The binder covers a largely helical surface on a helix-turn-helix domain-containing protein from Clostridium perfringens. Basic side chains lie beside a tyrosine and a leucine, and the site continues across a loop to a stretch bearing a phenylalanine and acidic residues.

Target sequence: MCYKISLKNIRSYRKLKGYSQLRLAEEIGTSPATISRLENDREKAPKLDVIEQIGNVLKVSPFDLMELYEK

Starting nanobody: ELQLVESGGGLVQAGGSLTVSCAASGRTISTYVMGWSRQAPGKERELVAGITRNGKLNYADSVKGRFTISRDNAKNTLYLQMNSLKPEDTAMYYCAASGGKSDKGDDDDDALYWGQGTQVTVSG

Here is the predicted structure of the unmutated complex.
Amino acid sequence: MCYKISLKNIRSYRKLKGYSQLRLAEEIGTSPATISRLENDREKAPKLDVIEQIGNVLKVSPFDLMELYEK
Amino acid sequence: ELQLVESGGGLVQAGGSLTVSCAASGRTISTYVMGWSRQAPGKERELVAGITRNGKLNYADSVKGRFTISRDNAKNTLYLQMNSLKPEDTAMYYCAASGGKSDKGDDDDDALYWGQGTQVTVSG
């Protein structure tokens, strides 16, 4: 069994909460490109503090921003 | 395409309970992050409950302990059970979906779907 973690729920909750990538990036002090990479699982080493900051802005637990799936 | 239709809204006394439903068609909802948002007149739309593909639940502080979101993938239906209703819960309630799979199995990551809403009015 090989497990993978996806951060694609960031996009889902961002959209459900009415945030653009730009607005979310501004709120946490990063770039829209960083948000895009996280949302598409293209960030090689996502930093936990960034995930926590996103959760704080969106008012969603960091655990709800992550999903575990088998590969 | 995914279509969402809410139902079950109505007038209810403060302290009462109500369940609203969101029937989905065109696609299965099992791959979507789903949620309920509400909008009262003159206020911004607020996501009150969410449920991930894997069944993880999220609630706004204003409804924690009173509202329960659930999803029946076999019936392709999302529910919101609302207990201990207060006049401030009065709003149009919308079903929403994001992040699922298209009819052809491709990721539908950019899509955001909304229903037309169902009115919940809490008196007293």

Residues are numbered sequentially along each chain, not by an antibody scheme. Every structure and outcome here comes from computation, with no assay behind it. Substitutions are always in the binder, and each variant is compared with the baseline, the best design so far.

## Variant 1

Problem: Arg53 in CDR2 hydrogen-bonds to target Asn9 and forms a salt bridge with target Glu67, while Asp110 in CDR3 pairs with target Arg11. What does R53H + D110Y do?

Solution: Predicted binding is much weaker, and the binder cannot be placed reliably. Removing both charges may be responsible, though their effects cannot be separated.

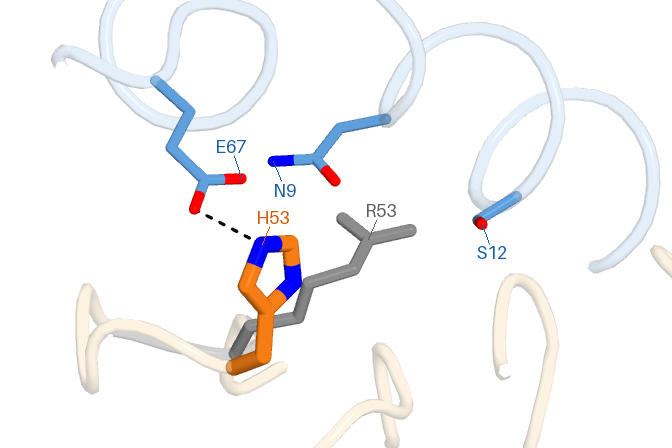
R53H near target Asn9 and Glu67, with the old side chain gray, the new one orange and target residues blue. Each close-up shows one of several predicted models, with close polar atoms joined by dashes; some don't hold up in repeat predictions, and the text doesn't count them.

## Variant 2

Problem: Thr52 in CDR2 rests against target Tyr13. How does T52K fare?

Solution: It is computed to be highly unfavorable. No dependable pose emerges, perhaps because a long, charged lysine fits poorly beside that ring.

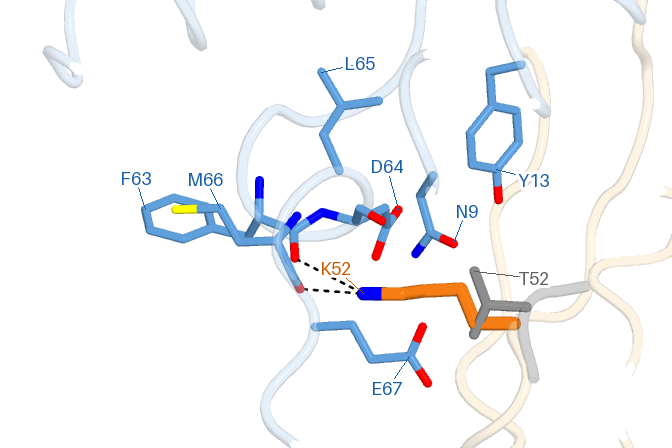
T52K with target Tyr13, Phe63 and Glu67.

## Variant 3

Problem: Arg53 engages target Asn9 and Glu67, and Leu57, also in CDR2, grazes target Asp64. What follows from R53Y + L57I?

Solution: Predicted affinity is essentially unchanged, so the start remains the baseline. Tyr53 lies against target Glu67, and Ile57 stays peripheral. Binder Lys56 gains a salt bridge to Glu67, possibly offsetting the one lost with arginine.

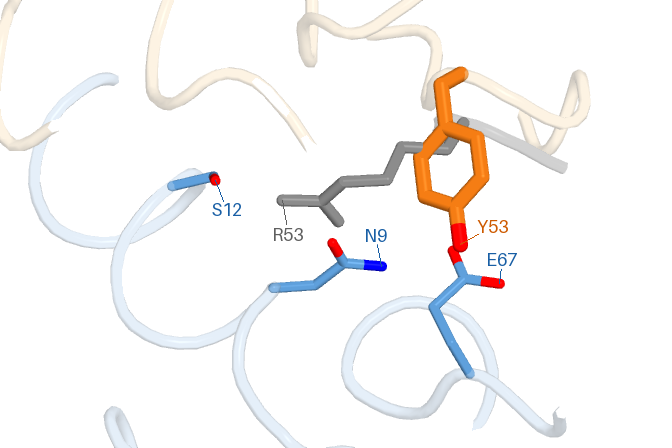
R53Y beside target Asn9, Ser12 and Glu67.

## Variant 4

Problem: Val33 in CDR1 sits against target Ser12 and Tyr13. Asn58 in CDR2 touches target Val60 and hydrogen-bonds to target Asp64. What happens with V33R + N58L?

Solution: The predicted effect is strongly negative, leaving the binding geometry uncertain. Arginine may crowd the helix, and leucine has no side-chain hydrogen bonds to offer. Either could explain the result.

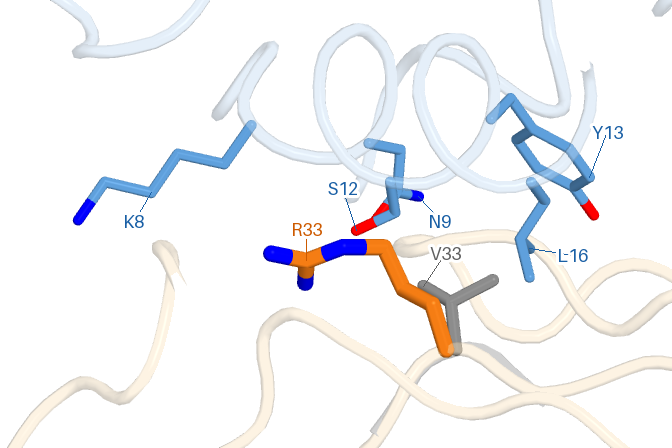
V33R laid onto the earlier design's pose, near target Ser12, Tyr13 and Leu16.

## Variant 5

Problem: Arg53 pairs with target Glu67, while Lys56 in CDR2 hydrogen-bonds to the backbone of target Phe63 and Met66. What is the effect of R53S + K56R?

Solution: Predicted affinity is much higher, and this becomes the baseline. Ser53 hydrogen-bonds to Glu67. Arg56 keeps the bond to Phe63, packs against that residue and forms a salt bridge with target Asp64. Its broad, flat guanidinium group plausibly suits this aromatic and acidic patch, although the gain belongs to the pair.

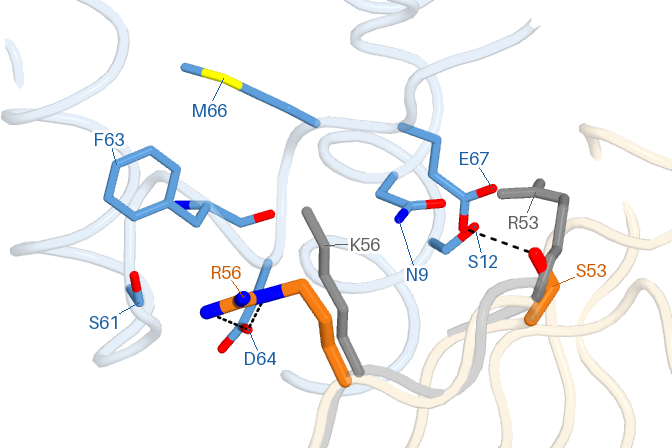
R53S + K56R with target Phe63, Asp64 and Glu67.

## Variant 6

Problem: Asn58 now hydrogen-bonds to the backbone of target Lys59 and touches target Val60. How does N58I compare?

Solution: It is predicted to impair binding severely. Ile58 contacts target Tyr13 and Val60, but nonpolar packing apparently cannot replace the amide's bond to the loop.

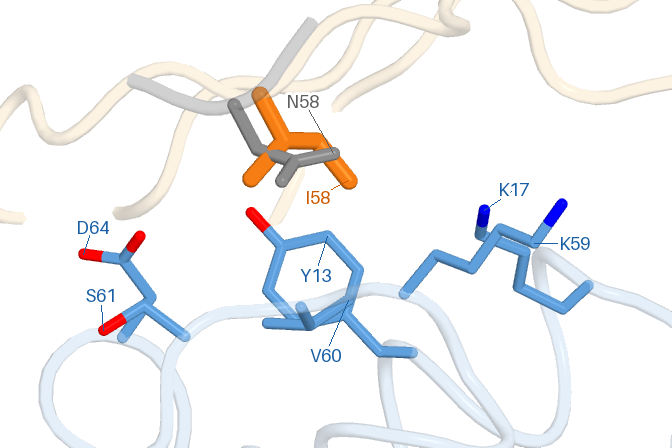
N58I among target Tyr13, Lys59 and Val60.

## Variant 7

Problem: Leu112 in CDR3 leans on target Lys15. What does L112A change?

Solution: Predicted binding is far weaker. Alanine scarcely reaches Lys15, suggesting that leucine's length matters for covering the hydrocarbon part of the lysine.

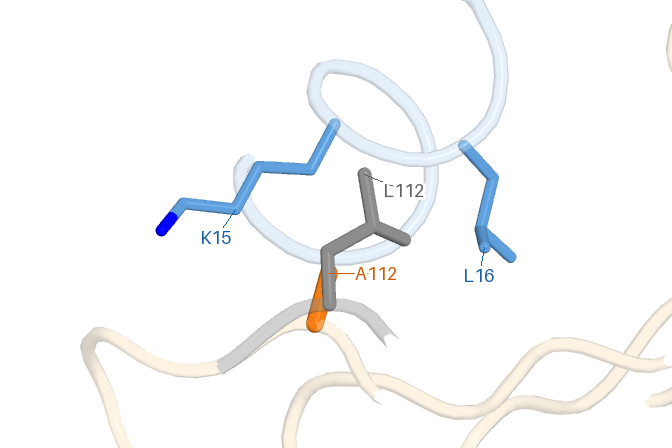
L112A beside target Lys15 and Leu16.

## Variant 8

Problem: Arg56 engages target Phe63 and Asp64, and Asp110 has a backbone hydrogen bond with target Lys15. What comes of R56E + D110L?

Solution: The pair is computed to be very unfavorable, with no trustworthy placement. Glu56 may be repelled by Asp64, while Leu110 removes a negative charge near the target's basic helix.

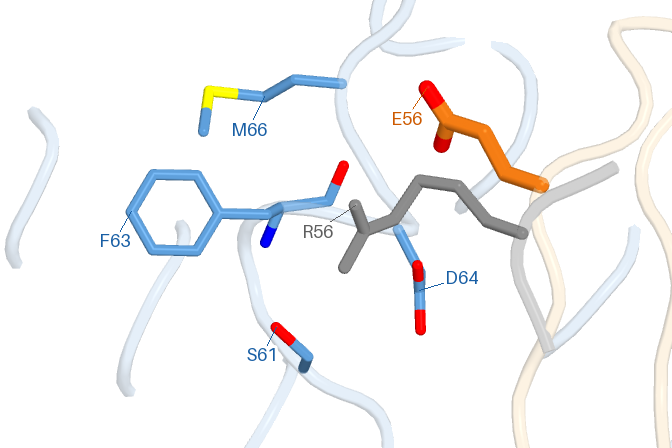
R56E near target Phe63 and Asp64.

## Variant 9

Problem: Asn58 meets target Lys59 and Val60, while Asp109 in CDR3 forms salt bridges with target Lys8 and Arg11. Where does N58K + D109Y land?

Solution: Predicted affinity is far lower, and the pose is too uncertain to read. Tyrosine cannot preserve those salt bridges, and lysine may be a poor substitute for the short amide.

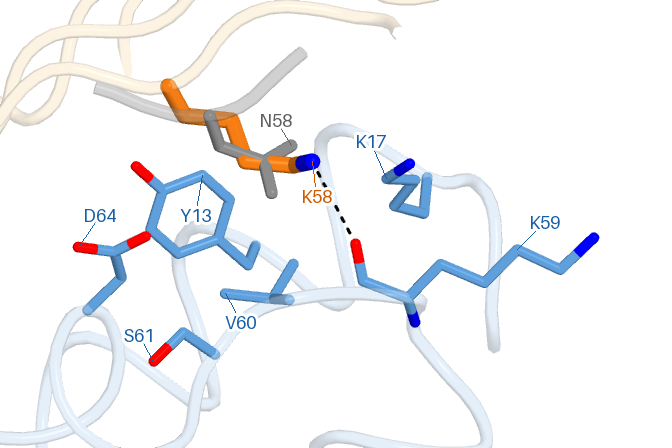
N58K with target Lys59, Val60 and Asp64.

## Variant 10

Problem: In CDR3, Ser98 lies against target Ser12 and Leu16, and Asp107 pairs with target Lys8. What does S98A + D107W do?

Solution: The predicted effect is positive, and both substitutions carry forward. Ala98 keeps the same partners, Trp107 only brushes Lys8, and binder Asp110 trades its backbone bond for a salt bridge with target Arg11. Alanine may suit the nonpolar Leu16 better, but neither substitution is tested alone.

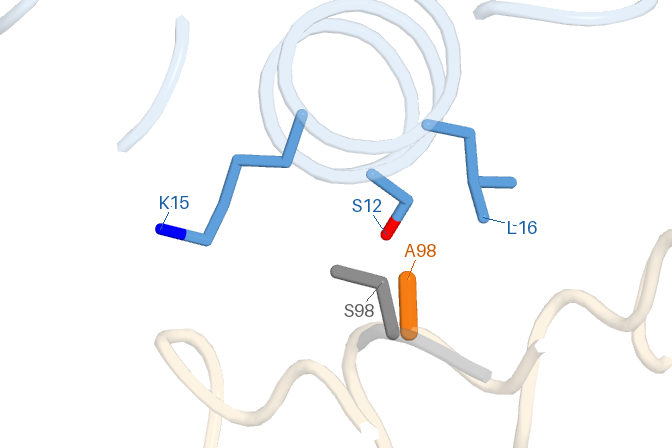
S98A beside target Ser12, Lys15 and Leu16.

## Variant 11

Problem: Arg56 contacts target Phe63 and pairs with target Asp64. How does R56N fare?

Solution: Predicted binding is much weaker. Asn56 hardly reaches either partner, so length, positive charge or both probably matter here.

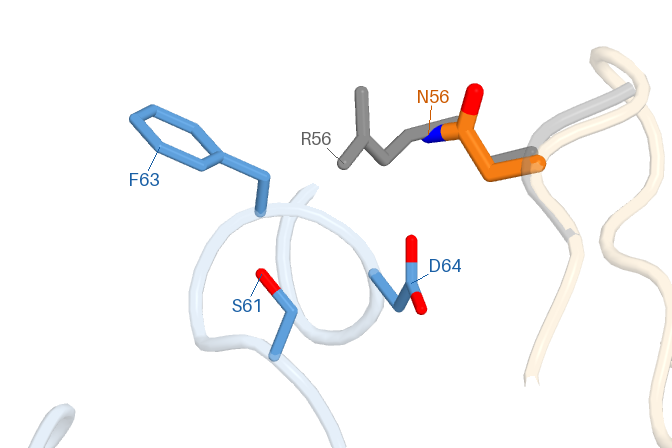
R56N with target Ser61, Phe63 and Asp64.

## Variant 12

Problem: Asn54 in CDR2 hydrogen-bonds to target Glu67. What follows from N54S?

Solution: It is predicted to improve binding and joins the baseline. Ser54 also hydrogen-bonds to Glu67, so the contacts alone do not explain the gain.

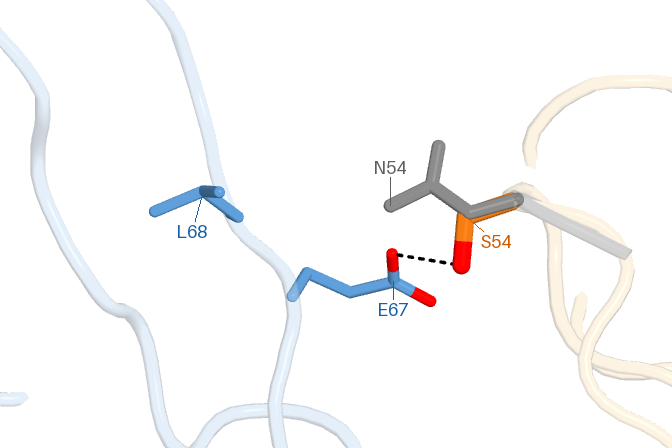
N54S near target Glu67 and Leu68.

## Variant 13

Problem: Asp110 forms a salt bridge with target Arg11. What happens with D110T?

Solution: Predicted affinity is lower. Neutral Thr110 merely skims target Lys15, and the missing charge pair is the likely cost.

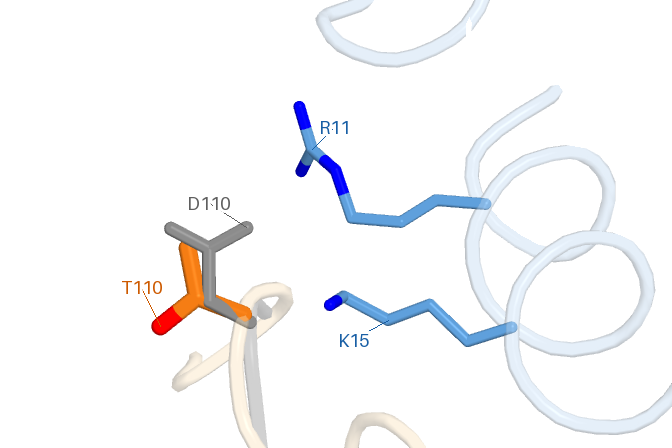
D110T with target Arg11 and Lys15.

## Variant 14

Problem: In this baseline, Arg56 rests on target Phe63 and Leu112 on target Lys15. How does R56K + L112D compare?

Solution: The predicted effect is sharply negative. Yet Lys56 forms a salt bridge with target Glu67, and Asp112 forms one with Lys15. Binder Asp110 does lose its pairing with target Arg11, but the contacts do not readily explain so large a drop. The new charge pairs may be worth less than arginine and leucine packing.

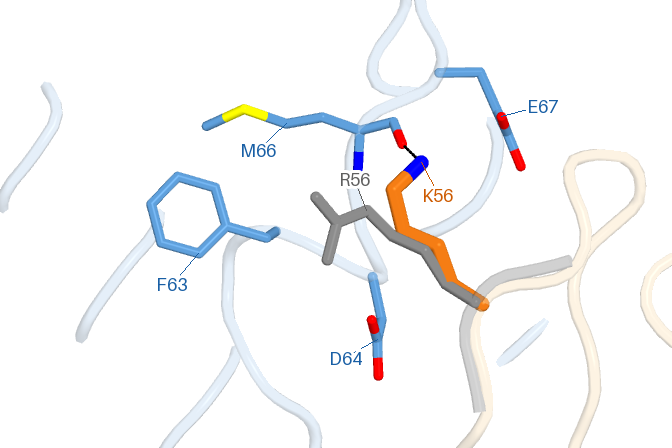
R56K among target Phe63, Asp64, Met66 and Glu67.

## Variant 15

Problem: Ser53 hydrogen-bonds to target Glu67. What does S53F change?

Solution: It is computed to be unfavorable. Phe53 lies against target Glu67 and Tyr69 and makes a backbone hydrogen bond with Glu67, while binder Val33 loses contact with target Leu16. The ring's packing seemingly fails to repay the loss of that contact and the hydroxyl.

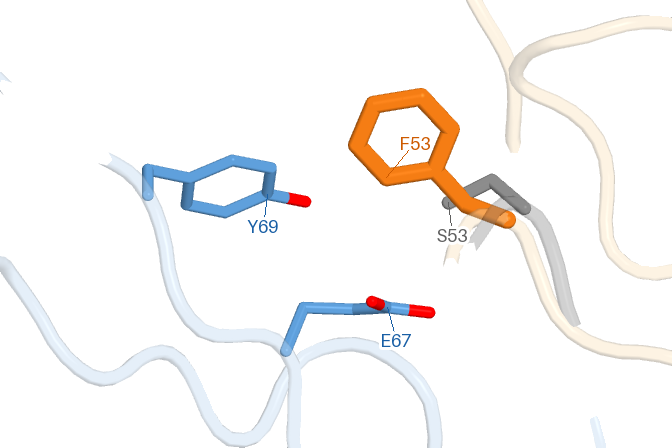
S53F beside target Glu67 and Tyr69.

## Variant 16

Problem: Ile51 in CDR2 grazes target Tyr13, and Ala98 sits against target Ser12 and Leu16. What is the effect of I51M + A98W?

Solution: The pair is predicted to impair binding greatly, and no reliable complex results. Tryptophan probably crowds the helix, although a contribution from methionine cannot be excluded.

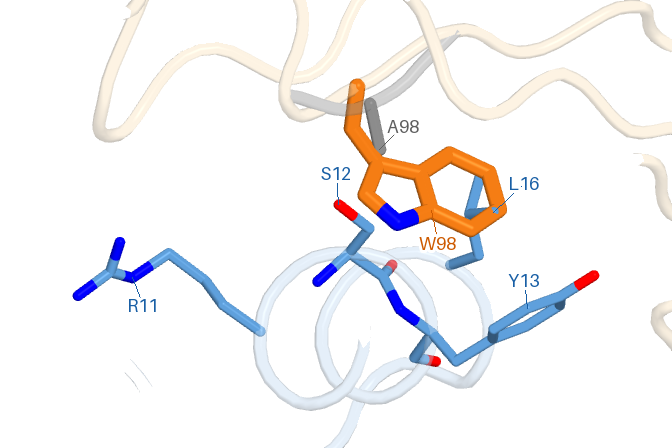
A98W laid onto the earlier design's pose, near target Ser12, Tyr13 and Leu16.

## What the target favors

The best design overall is variant 12, carrying R53S + N54S + K56R + S98A + D107W. Its predicted binding is far stronger than the start's, and its interface is modelled with confidence.

Final sequence: ELQLVESGGGLVQAGGSLTVSCAASGRTISTYVMGWSRQAPGKERELVAGITSSGRLNYADSVKGRFTISRDNAKNTLYLQMNSLKPEDTAMYYCAAAGGKSDKGDWDDDALYWGQGTQVTVSG

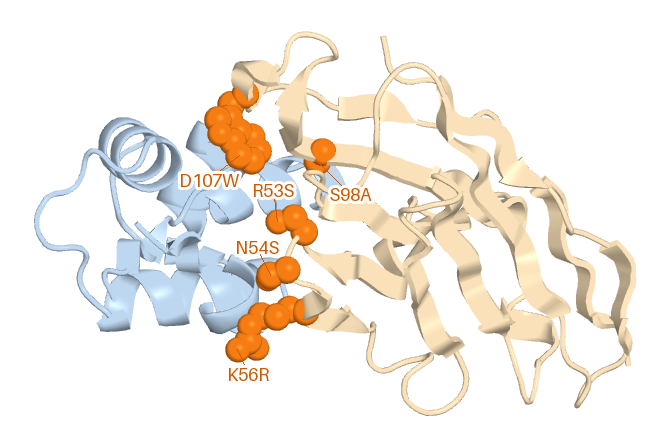
The final complex, with the target pale blue, the binder pale orange and side chains that differ from the start as orange spheres.

Against the target helix bearing Ser12, Tyr13 and Leu16, the predictions favor modest, uncharged side chains: binder Val33, Thr52 and Ala98, alongside framework Leu47, which is never varied. The basic side of that helix suits acids, with binder Asp109 pairing with target Lys8 and Arg11, and binder Asp110 with Arg11. Target Lys15 is best served by nonpolar packing from binder Leu112.

In CDR2, the predictions favor small hydrogen-bonding serines at 53 and 54 facing target Glu67, arginine at 56 against target Phe63, and asparagine at 58 bonding to the backbone of target Lys59.

They argue against shortening binder residues 56 or 112, neutralizing 110, or placing lysine at 52, phenylalanine at 53 or isoleucine at 58. Bulk at 33 or 98 and loss of the acid at 109 also look unfavorable, though that evidence comes only from paired substitutions.